The target is a PadR family transcriptional regulator from Lachnospiraceae, possibly a single domain of it.

Target sequence: MYDRTQLNRGILEGCILKLLSEESIYGYKLIERLKEQGFEDIKAGTVYPILKRLVKQGFIITEEYPSTIGPTKKYYSLTNEGVIYLNEFLKNWESVFVIVNNILFHSRIV

Starting binder, the first template: SNNMSMYEIIEALFYSPDYGYYMRYSKVDNLIERMYDAADEGDEAEFNRLLAEFKRLVAEYAAEAAADDDDDD

Here is the predicted structure of the unmutated complex.
Amino acid sequence: MYDRTQLNRGILEGCILKLLSEESIYGYKLIERLKEQGFEDIKAGTVYPILKRLVKQGFIITEEYPSTIGPTKKYYSLTNEGVIYLNEFLKNWESVFVIVNNILFHSRIV
Amino acid sequence: SNNMSMYEIIEALFYSPDYGYYMRYSKVDNLIERMYDAADEGDEAEFNRLLAEFKRLVAEYAAEAAADDDDDD
């Protein structure tokens, strides 16, 4: 069985940043959103290290909102630096996608 | 391997009806992050301590939620 985790490694970070550009999300919900988008086999052990790295790099931050009726919730949000990084990812993804498909499917694309 | 076992335990918590819901809360999520750190280091003793703290905290939050919703029969 081919391990899709290897294929997804470089892509998943950009997908996470894109989802966070659309709304602030707590980690459990982010994993659910990735599964809804088609990452059916995604594991928390794959997503949480990416989130930790993105926080350390300053591309996302954690925000804690006090609640009057329950424990404090933790959300991830995109920073200004994160927006810049996401836009660079999107630009490079378009180029890489064309290059990869030309190599993998050259007889079908032509 | 012990690292796979620790990671598998965390995954089971995410899919558990008793625990998954509570990961929306900051203190619970922070314990999960620390459990991953312990698993990455192969520190089984720290992992088990954090797991026990995770279960205790979730039980505390569950008891508080039940008291609020229970209308204090």

Every structure and outcome below is a model's prediction, not a measurement, and experiments might show something different.

On the binder's helix 1, Tyr15 packs on the target's Lys35 and hydrogen-bonds to it. The variant carries one mutation, tyrosine 15 to phenylalanine, which removes the hydroxyl and keeps the ring. Does the interface need that hydroxyl?

Result: The variant comes out level with the template in the prediction. Phe15 still packs on Lys35 and adds Ile31, so extra nonpolar contact may make up for the lost hydrogen bond. The template stays as it was.

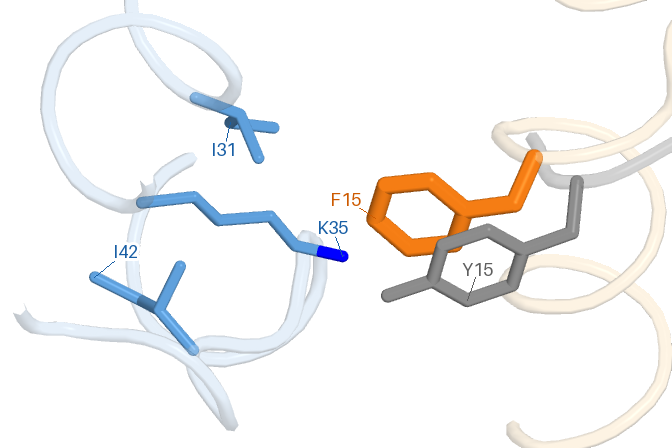
Tyrosine 15 to phenylalanine, with the old side chain in gray, the new one in orange and the target's Ile31, Lys35 and Ile42 in blue. Dashes in these pictures mark polar contacts in a single prediction; the text goes by what most predictions agree on, which may be fewer bonds.

The next variant has two mutations: phenylalanine 14 to tyrosine and arginine 24 to glutamine. Phe14, on helix 1, packs on the target's Tyr28, Ile31, Ala44 and Tyr48. Arg24, on helix 2, packs on and hydrogen-bonds to Tyr26, but its positive charge sits close to Lys73. What does the pair do?

Result: This is a better predicted binder. The pose shifts: Tyr14 now packs on Ala44, Gly45 and Tyr48, while Gln24 packs on Tyr26 and Tyr28 and makes backbone hydrogen bonds to Tyr48 and Lys74. Asp29 gains a salt bridge with Lys52, though Glu33 and Asp37 lose theirs. Removing a positive charge near Lys73 may help, but the two mutations are not separated. Both are carried into the new template.

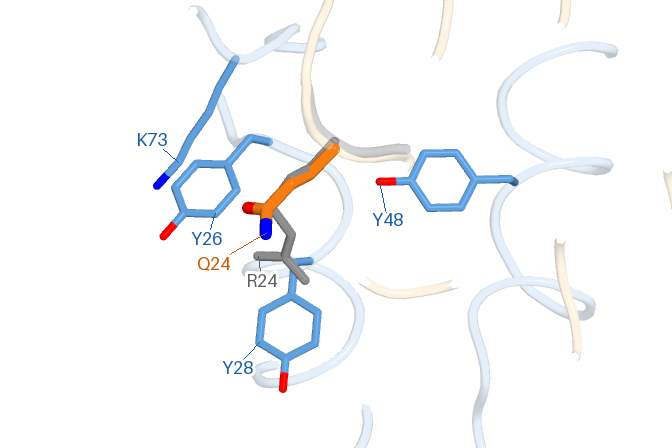
Arginine 24 to glutamine, with the old binder laid onto the new pose, near the target's Tyr26, Tyr28, Tyr48 and Lys73.

Now tyrosine 14 and methionine 23 both become glutamate. In the template, Tyr14 packs on the target's Ala44, Gly45 and Tyr48, and Met23, on helix 2, also packs on Tyr48. Can acidic side chains take over here?

Result: The modelled interaction gets much weaker, and the model no longer settles on a pose it trusts. Two charged groups probably make poor replacements for side chains that packed on Tyr48, though the pair does not show which costs more. The template is kept.

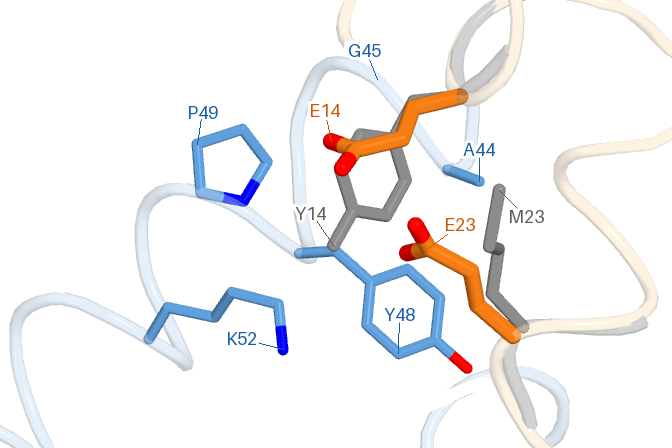
Tyrosine 14 to glutamate and methionine 23 to glutamate, laid onto the earlier design's pose, near the target's Ala44, Gly45, Tyr48, Pro49 and Lys52.

Two tyrosines are replaced next: tyrosine 21 to histidine on helix 2, and tyrosine 61 to methionine on helix 4. Tyr21 packs on the target's Tyr28, and Tyr61 packs on Pro71. Are these outlying aromatic contacts expendable?

Result: The calculation strongly disfavors the variant, and its pose is too uncertain to read new contacts from. Lost packing at one site or both is a possible cause, but this pair cannot say which. The template does not change.

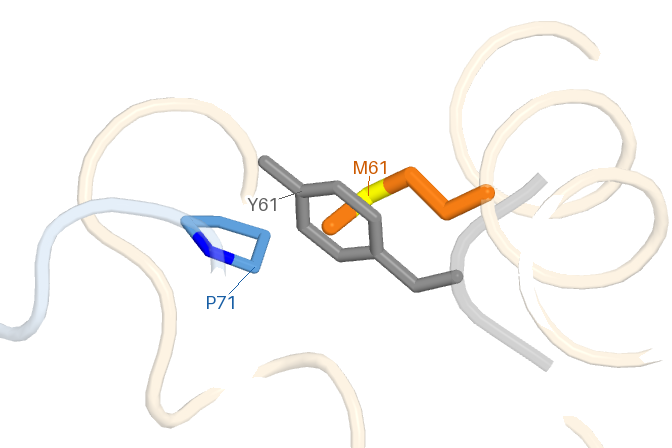
Tyrosine 61 to methionine, near the target's Pro71.

Here tyrosine 14 to tryptophan is combined with tyrosine 61 to methionine. Tyr14 still packs on the target's Ala44, Gly45 and Tyr48, and Tyr61 on Pro71. Does a larger aromatic ring at position 14 serve better?

Result: The variant is a poorer predicted binder, again without a reliable pose. Tryptophan may be too bulky for this site, but the change at position 61 could equally be responsible. The template stands.

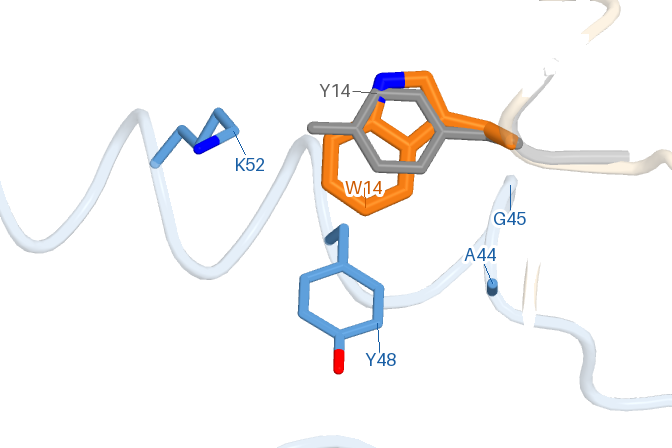
Tyrosine 14 to tryptophan, laid onto the earlier design's pose, near the target's Ala44, Gly45, Tyr48 and Lys52.

The next two mutations are neighbors: glutamine 24 to aspartate and tyrosine 25 to asparagine. Gln24 packs on the target's Tyr26 and Tyr28, with backbone hydrogen bonds to Tyr48 and Lys74. Tyr25, in the loop after helix 2, packs on Pro71 and Lys73. With lysines nearby, is a negative charge at position 24 enough to pay for a smaller residue at 25?

Result: The pair is expected to hurt, and the predicted placement becomes unreliable. Asparagine offers much less surface than tyrosine for packing on Pro71, which may outweigh any gain in charge. The two effects remain tangled, and the template is retained.

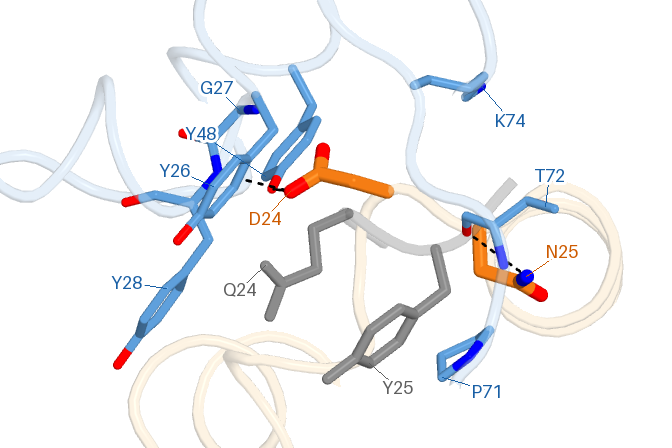
Glutamine 24 to aspartate and tyrosine 25 to asparagine, near the target's Tyr26, Gly27, Tyr28, Tyr48, Pro71, Thr72 and Lys74.

Methionine 23 to leucine is a mild swap at a residue that packs on the target's Tyr48. It is paired with aspartate 29 to alanine on helix 3, where Asp29 forms salt bridges with Lys52 and Lys74. What happens when that charge disappears?

Result: The variant comes out behind in the prediction, with no dependable pose. Alanine cannot form either salt bridge, a likely part of the loss, although the change at position 23 may contribute. The template remains in place.

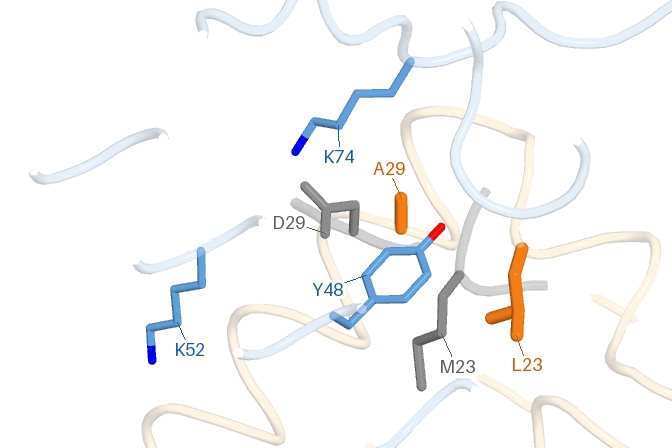
Aspartate 29 to alanine and methionine 23 to leucine, near the target's Tyr48, Lys52 and Lys74.

Next come tyrosine 21 to leucine and serine 26 to aspartate. Tyr21 packs on the target's Tyr28. Ser26, at the start of helix 3, hydrogen-bonds to Glu64, packs on Glu64, Thr72 and Lys74, and shares a backbone-to-backbone hydrogen bond with Thr72. Would an acid suit position 26?

Result: The modelled interaction gets far weaker, and no trustworthy pose emerges. Aspartate would bring a negative charge beside Glu64, so repulsion is a reasonable suspicion, but leucine 21 may share the blame. The template is unchanged.

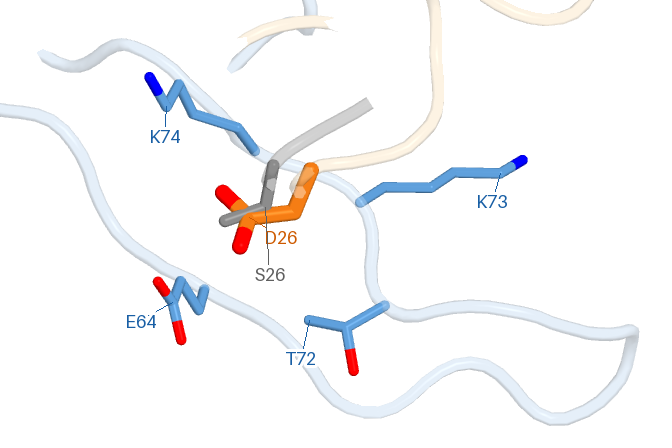
Serine 26 to aspartate, near the target's Glu64, Thr72, Lys73 and Lys74.

Tyrosine 21 to proline is now tried alone. Tyr21 packs on the target's Tyr28 in the template. Can the binder do without that contact?

Result: The mutation is disfavored by the calculation. Pro21 touches Tyr28 only lightly, and the pose shifts. Glu11 gains packing on Lys43 and Ala44 and a hydrogen bond to the backbone of Ala44, but Tyr14 and Tyr15 lose Gly45, and Met23 loses Tyr48. The lost packing probably outweighs what Glu11 gains. The template keeps Tyr21.

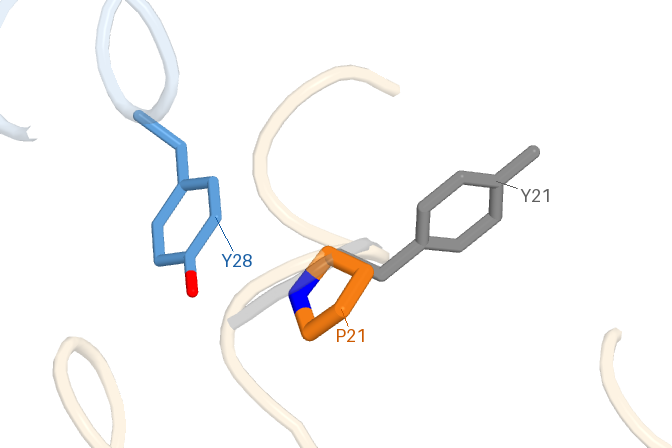
Tyrosine 21 to proline, with the old binder laid onto the new pose, near the target's Tyr28.

Three mutations come together: tyrosine 15 to phenylalanine, aspartate 29 to glutamate and isoleucine 32 to leucine. Tyr15 now packs on the target's Lys43 and Gly45 and hydrogen-bonds to the backbone of Gly45. Asp29 has its salt bridges with Lys52 and Lys74, and Ile32, on helix 3, has only slight contact with Lys52. Is this exchange worthwhile?

Result: The variant comes out ahead in the prediction. Phe15 packs on Ile31 and Lys35, Glu29 packs on Tyr48 and hydrogen-bonds to Tyr76, and Leu32 packs on Tyr48. In the shifted pose Glu11 gains contacts with Lys43 and Ala44, while Tyr21 loses Tyr28 and Met23 loses Tyr48. Added packing on Tyr48 may help, but no single mutation can be credited. All three enter the template.

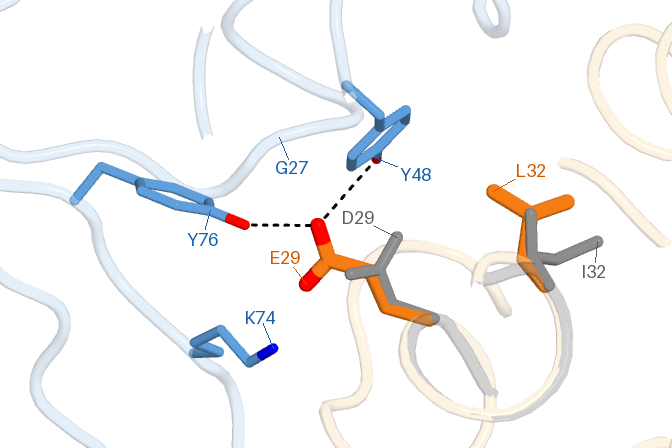
Aspartate 29 to glutamate and isoleucine 32 to leucine, with the old binder laid onto the new pose, near the target's Gly27, Tyr48, Lys74 and Tyr76.

Asn30, on helix 3, hydrogen-bonds to the target's Lys74. The single mutation is asparagine 30 to aspartate. Does a full negative charge improve on a neutral partner for lysine?

Result: The prediction shows no real difference. Asp30 forms a salt bridge with Lys74 but also lies near the like-charged Glu64, so attraction and repulsion may roughly cancel. The template keeps Asn30.

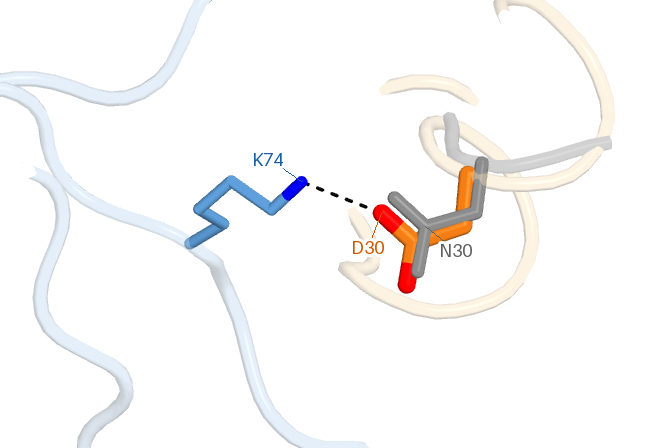
Asparagine 30 to aspartate, near the target's Lys74.

Tyr14 now packs on the target's Tyr28, Ile31, Ala44 and Tyr48, and hydrogen-bonds to Tyr48 and to the backbone of Tyr28. Tyrosine 14 to phenylalanine keeps the ring and removes the hydroxyl. Is the ring enough?

Result: The variant is a much poorer predicted binder. Phe14 keeps all four packing contacts but loses both hydrogen bonds, and Tyr36 no longer packs on Ala44. With only one mutation made, the missing hydroxyl is the likely cause. The template retains Tyr14.

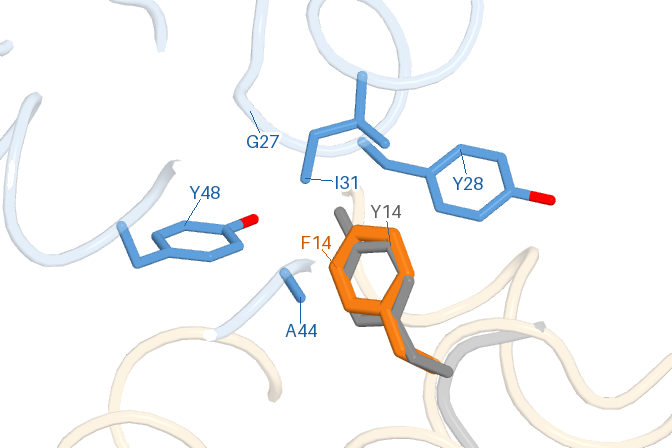
Tyrosine 14 to phenylalanine, near the target's Gly27, Tyr28, Ile31, Ala44 and Tyr48.

Glutamine 24 to serine shortens a side chain that packs on the target's Tyr26 and Lys73 and hydrogen-bonds to Lys73. Its companion, aspartate 37 to glutamate on helix 3, lengthens an acid that forms a salt bridge with Lys52. How does the pair fare?

Result: It is expected to hurt badly. Ser24 still packs on Tyr26 and Lys73 but loses the hydrogen bond, while Glu37 keeps its salt bridge and Glu29 gains one with Lys74. The shorter side chain at position 24 is the likelier culprit, though the pair does not prove it. The template is left alone.

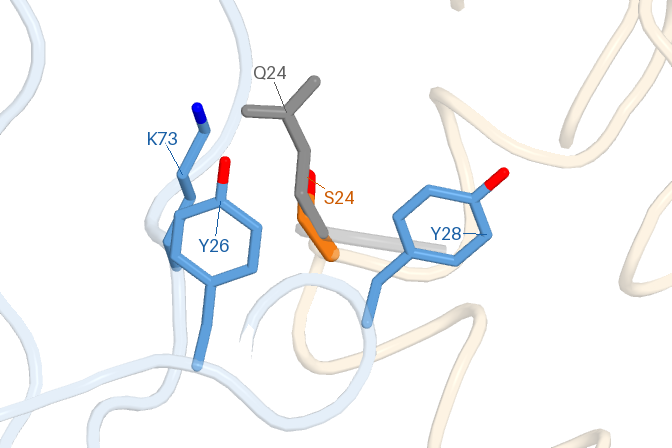
Glutamine 24 to serine, near the target's Tyr26, Tyr28 and Lys73.

Tyr36, on helix 3, packs on the target's Ala44 and Gly45 and hydrogen-bonds to the backbone of Gly45. The only mutation is tyrosine 36 to leucine. What does giving up that polar contact do?

Result: The modelled interaction gets much stronger. Yet Leu36 packs only on Gly45, so the listed contacts do not explain the gain. A smaller, wholly nonpolar side chain may simply suit this spot better. Leu36 joins the template.

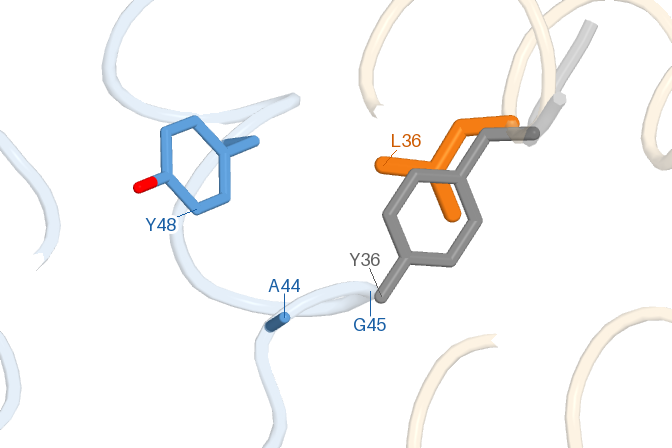
Tyrosine 36 to leucine, near the target's Ala44, Gly45 and Tyr48.

Two tyrosines are introduced together: glycine 20 to tyrosine on helix 2, and asparagine 30 to tyrosine. Gly20 has only slight contact with the target's Tyr28, and Asn30 hydrogen-bonds to Lys74. Does more aromatic surface help?

Result: The calculation firmly disfavors it. Tyr20 does pack on Tyr28, but Tyr30 finds no lasting contact. Small gains by Tyr14, Ser26 and Glu29 do not rescue the variant. Losing the hydrogen bond to Lys74 may matter, though the mutations are not separated. The template persists.

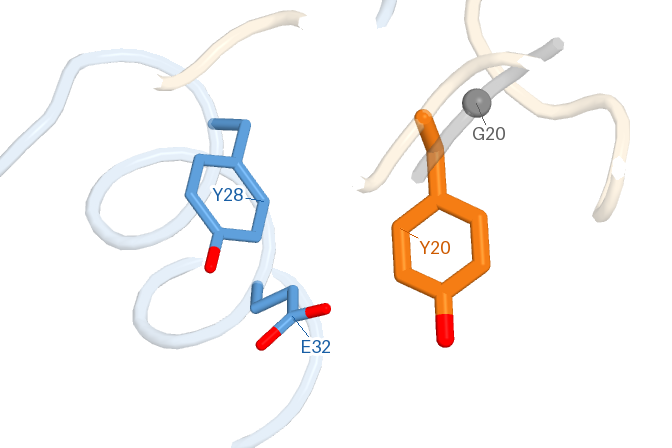
Glycine 20 to tyrosine, near the target's Tyr28 and Glu32.

Proline returns at position 21, now in a changed template: tyrosine 21 to proline, together with methionine 23 to phenylalanine. Tyr21 here only grazes the target's Tyr28, while Met23 packs on it. Does the new setting alter the answer?

Result: The pair is favored by the calculation. Pro21 and Phe23 touch the target only lightly. Gln24 gains packing on Tyr28, but Glu33 loses Tyr48 and Tyr76, so the contacts do not account for the improvement. Proline had less packing to lose here than when tried alone, and Phe23 may also contribute. Both mutations are carried forward.

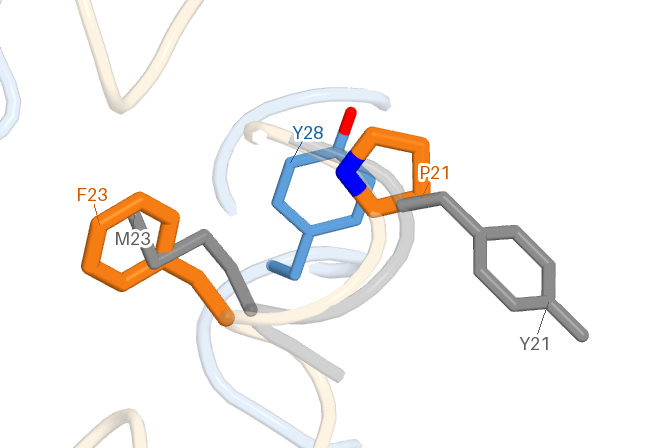
Methionine 23 to phenylalanine and tyrosine 21 to proline, near the target's Tyr28.

This last variant is the best design overall, and by prediction a far better binder than the start.

Final design: SNNMSMYEIIEALYFSPDYGPYFQYSKVENLLERMLDAADEGDEAEFNRLLAEFKRLVAEYAAEAAADDDDDD

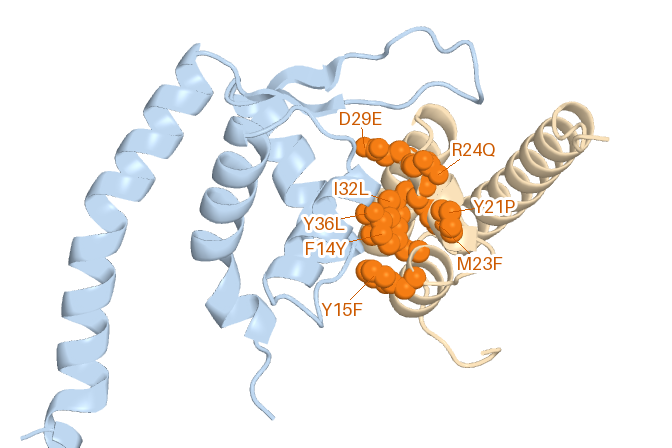
The whole final complex, with the target in pale blue, the binder in pale orange and the side chains that differ from the start shown as orange spheres.

What, then, does this target want from a binder? The predictions favor a tyrosine at position 14, with a ring to pack among the target's Tyr28, Ile31, Ala44 and Tyr48 and a hydroxyl to hydrogen-bond. Phenylalanine there is clearly disfavored in the later template; glutamate and tryptophan also fared badly, but only alongside other mutations. Position 15 tolerates phenylalanine, and position 36 favors leucine over tyrosine.

Around the target's lysines, the helpful binder side chains are acidic or polar. Glu11 reaches Lys43 and Ala44, Glu33 pairs with Lys74, and Asp37 pairs with Lys52. Glutamine appears to suit position 24, and asparagine and aspartate do equally well at 30. Glutamate at 29 works within a successful group, whereas alanine there belongs to a losing pair. Tyr25 and Tyr61 both pack on Pro71 and are best left in place, though neither was tested alone.

The predictions advise against placing acids where the binder packs on Tyr48, or beside Glu64. They also caution against adding aromatic bulk for its own sake, and against treating a verdict as permanent: proline 21 lost in one template and was part of a gain in another.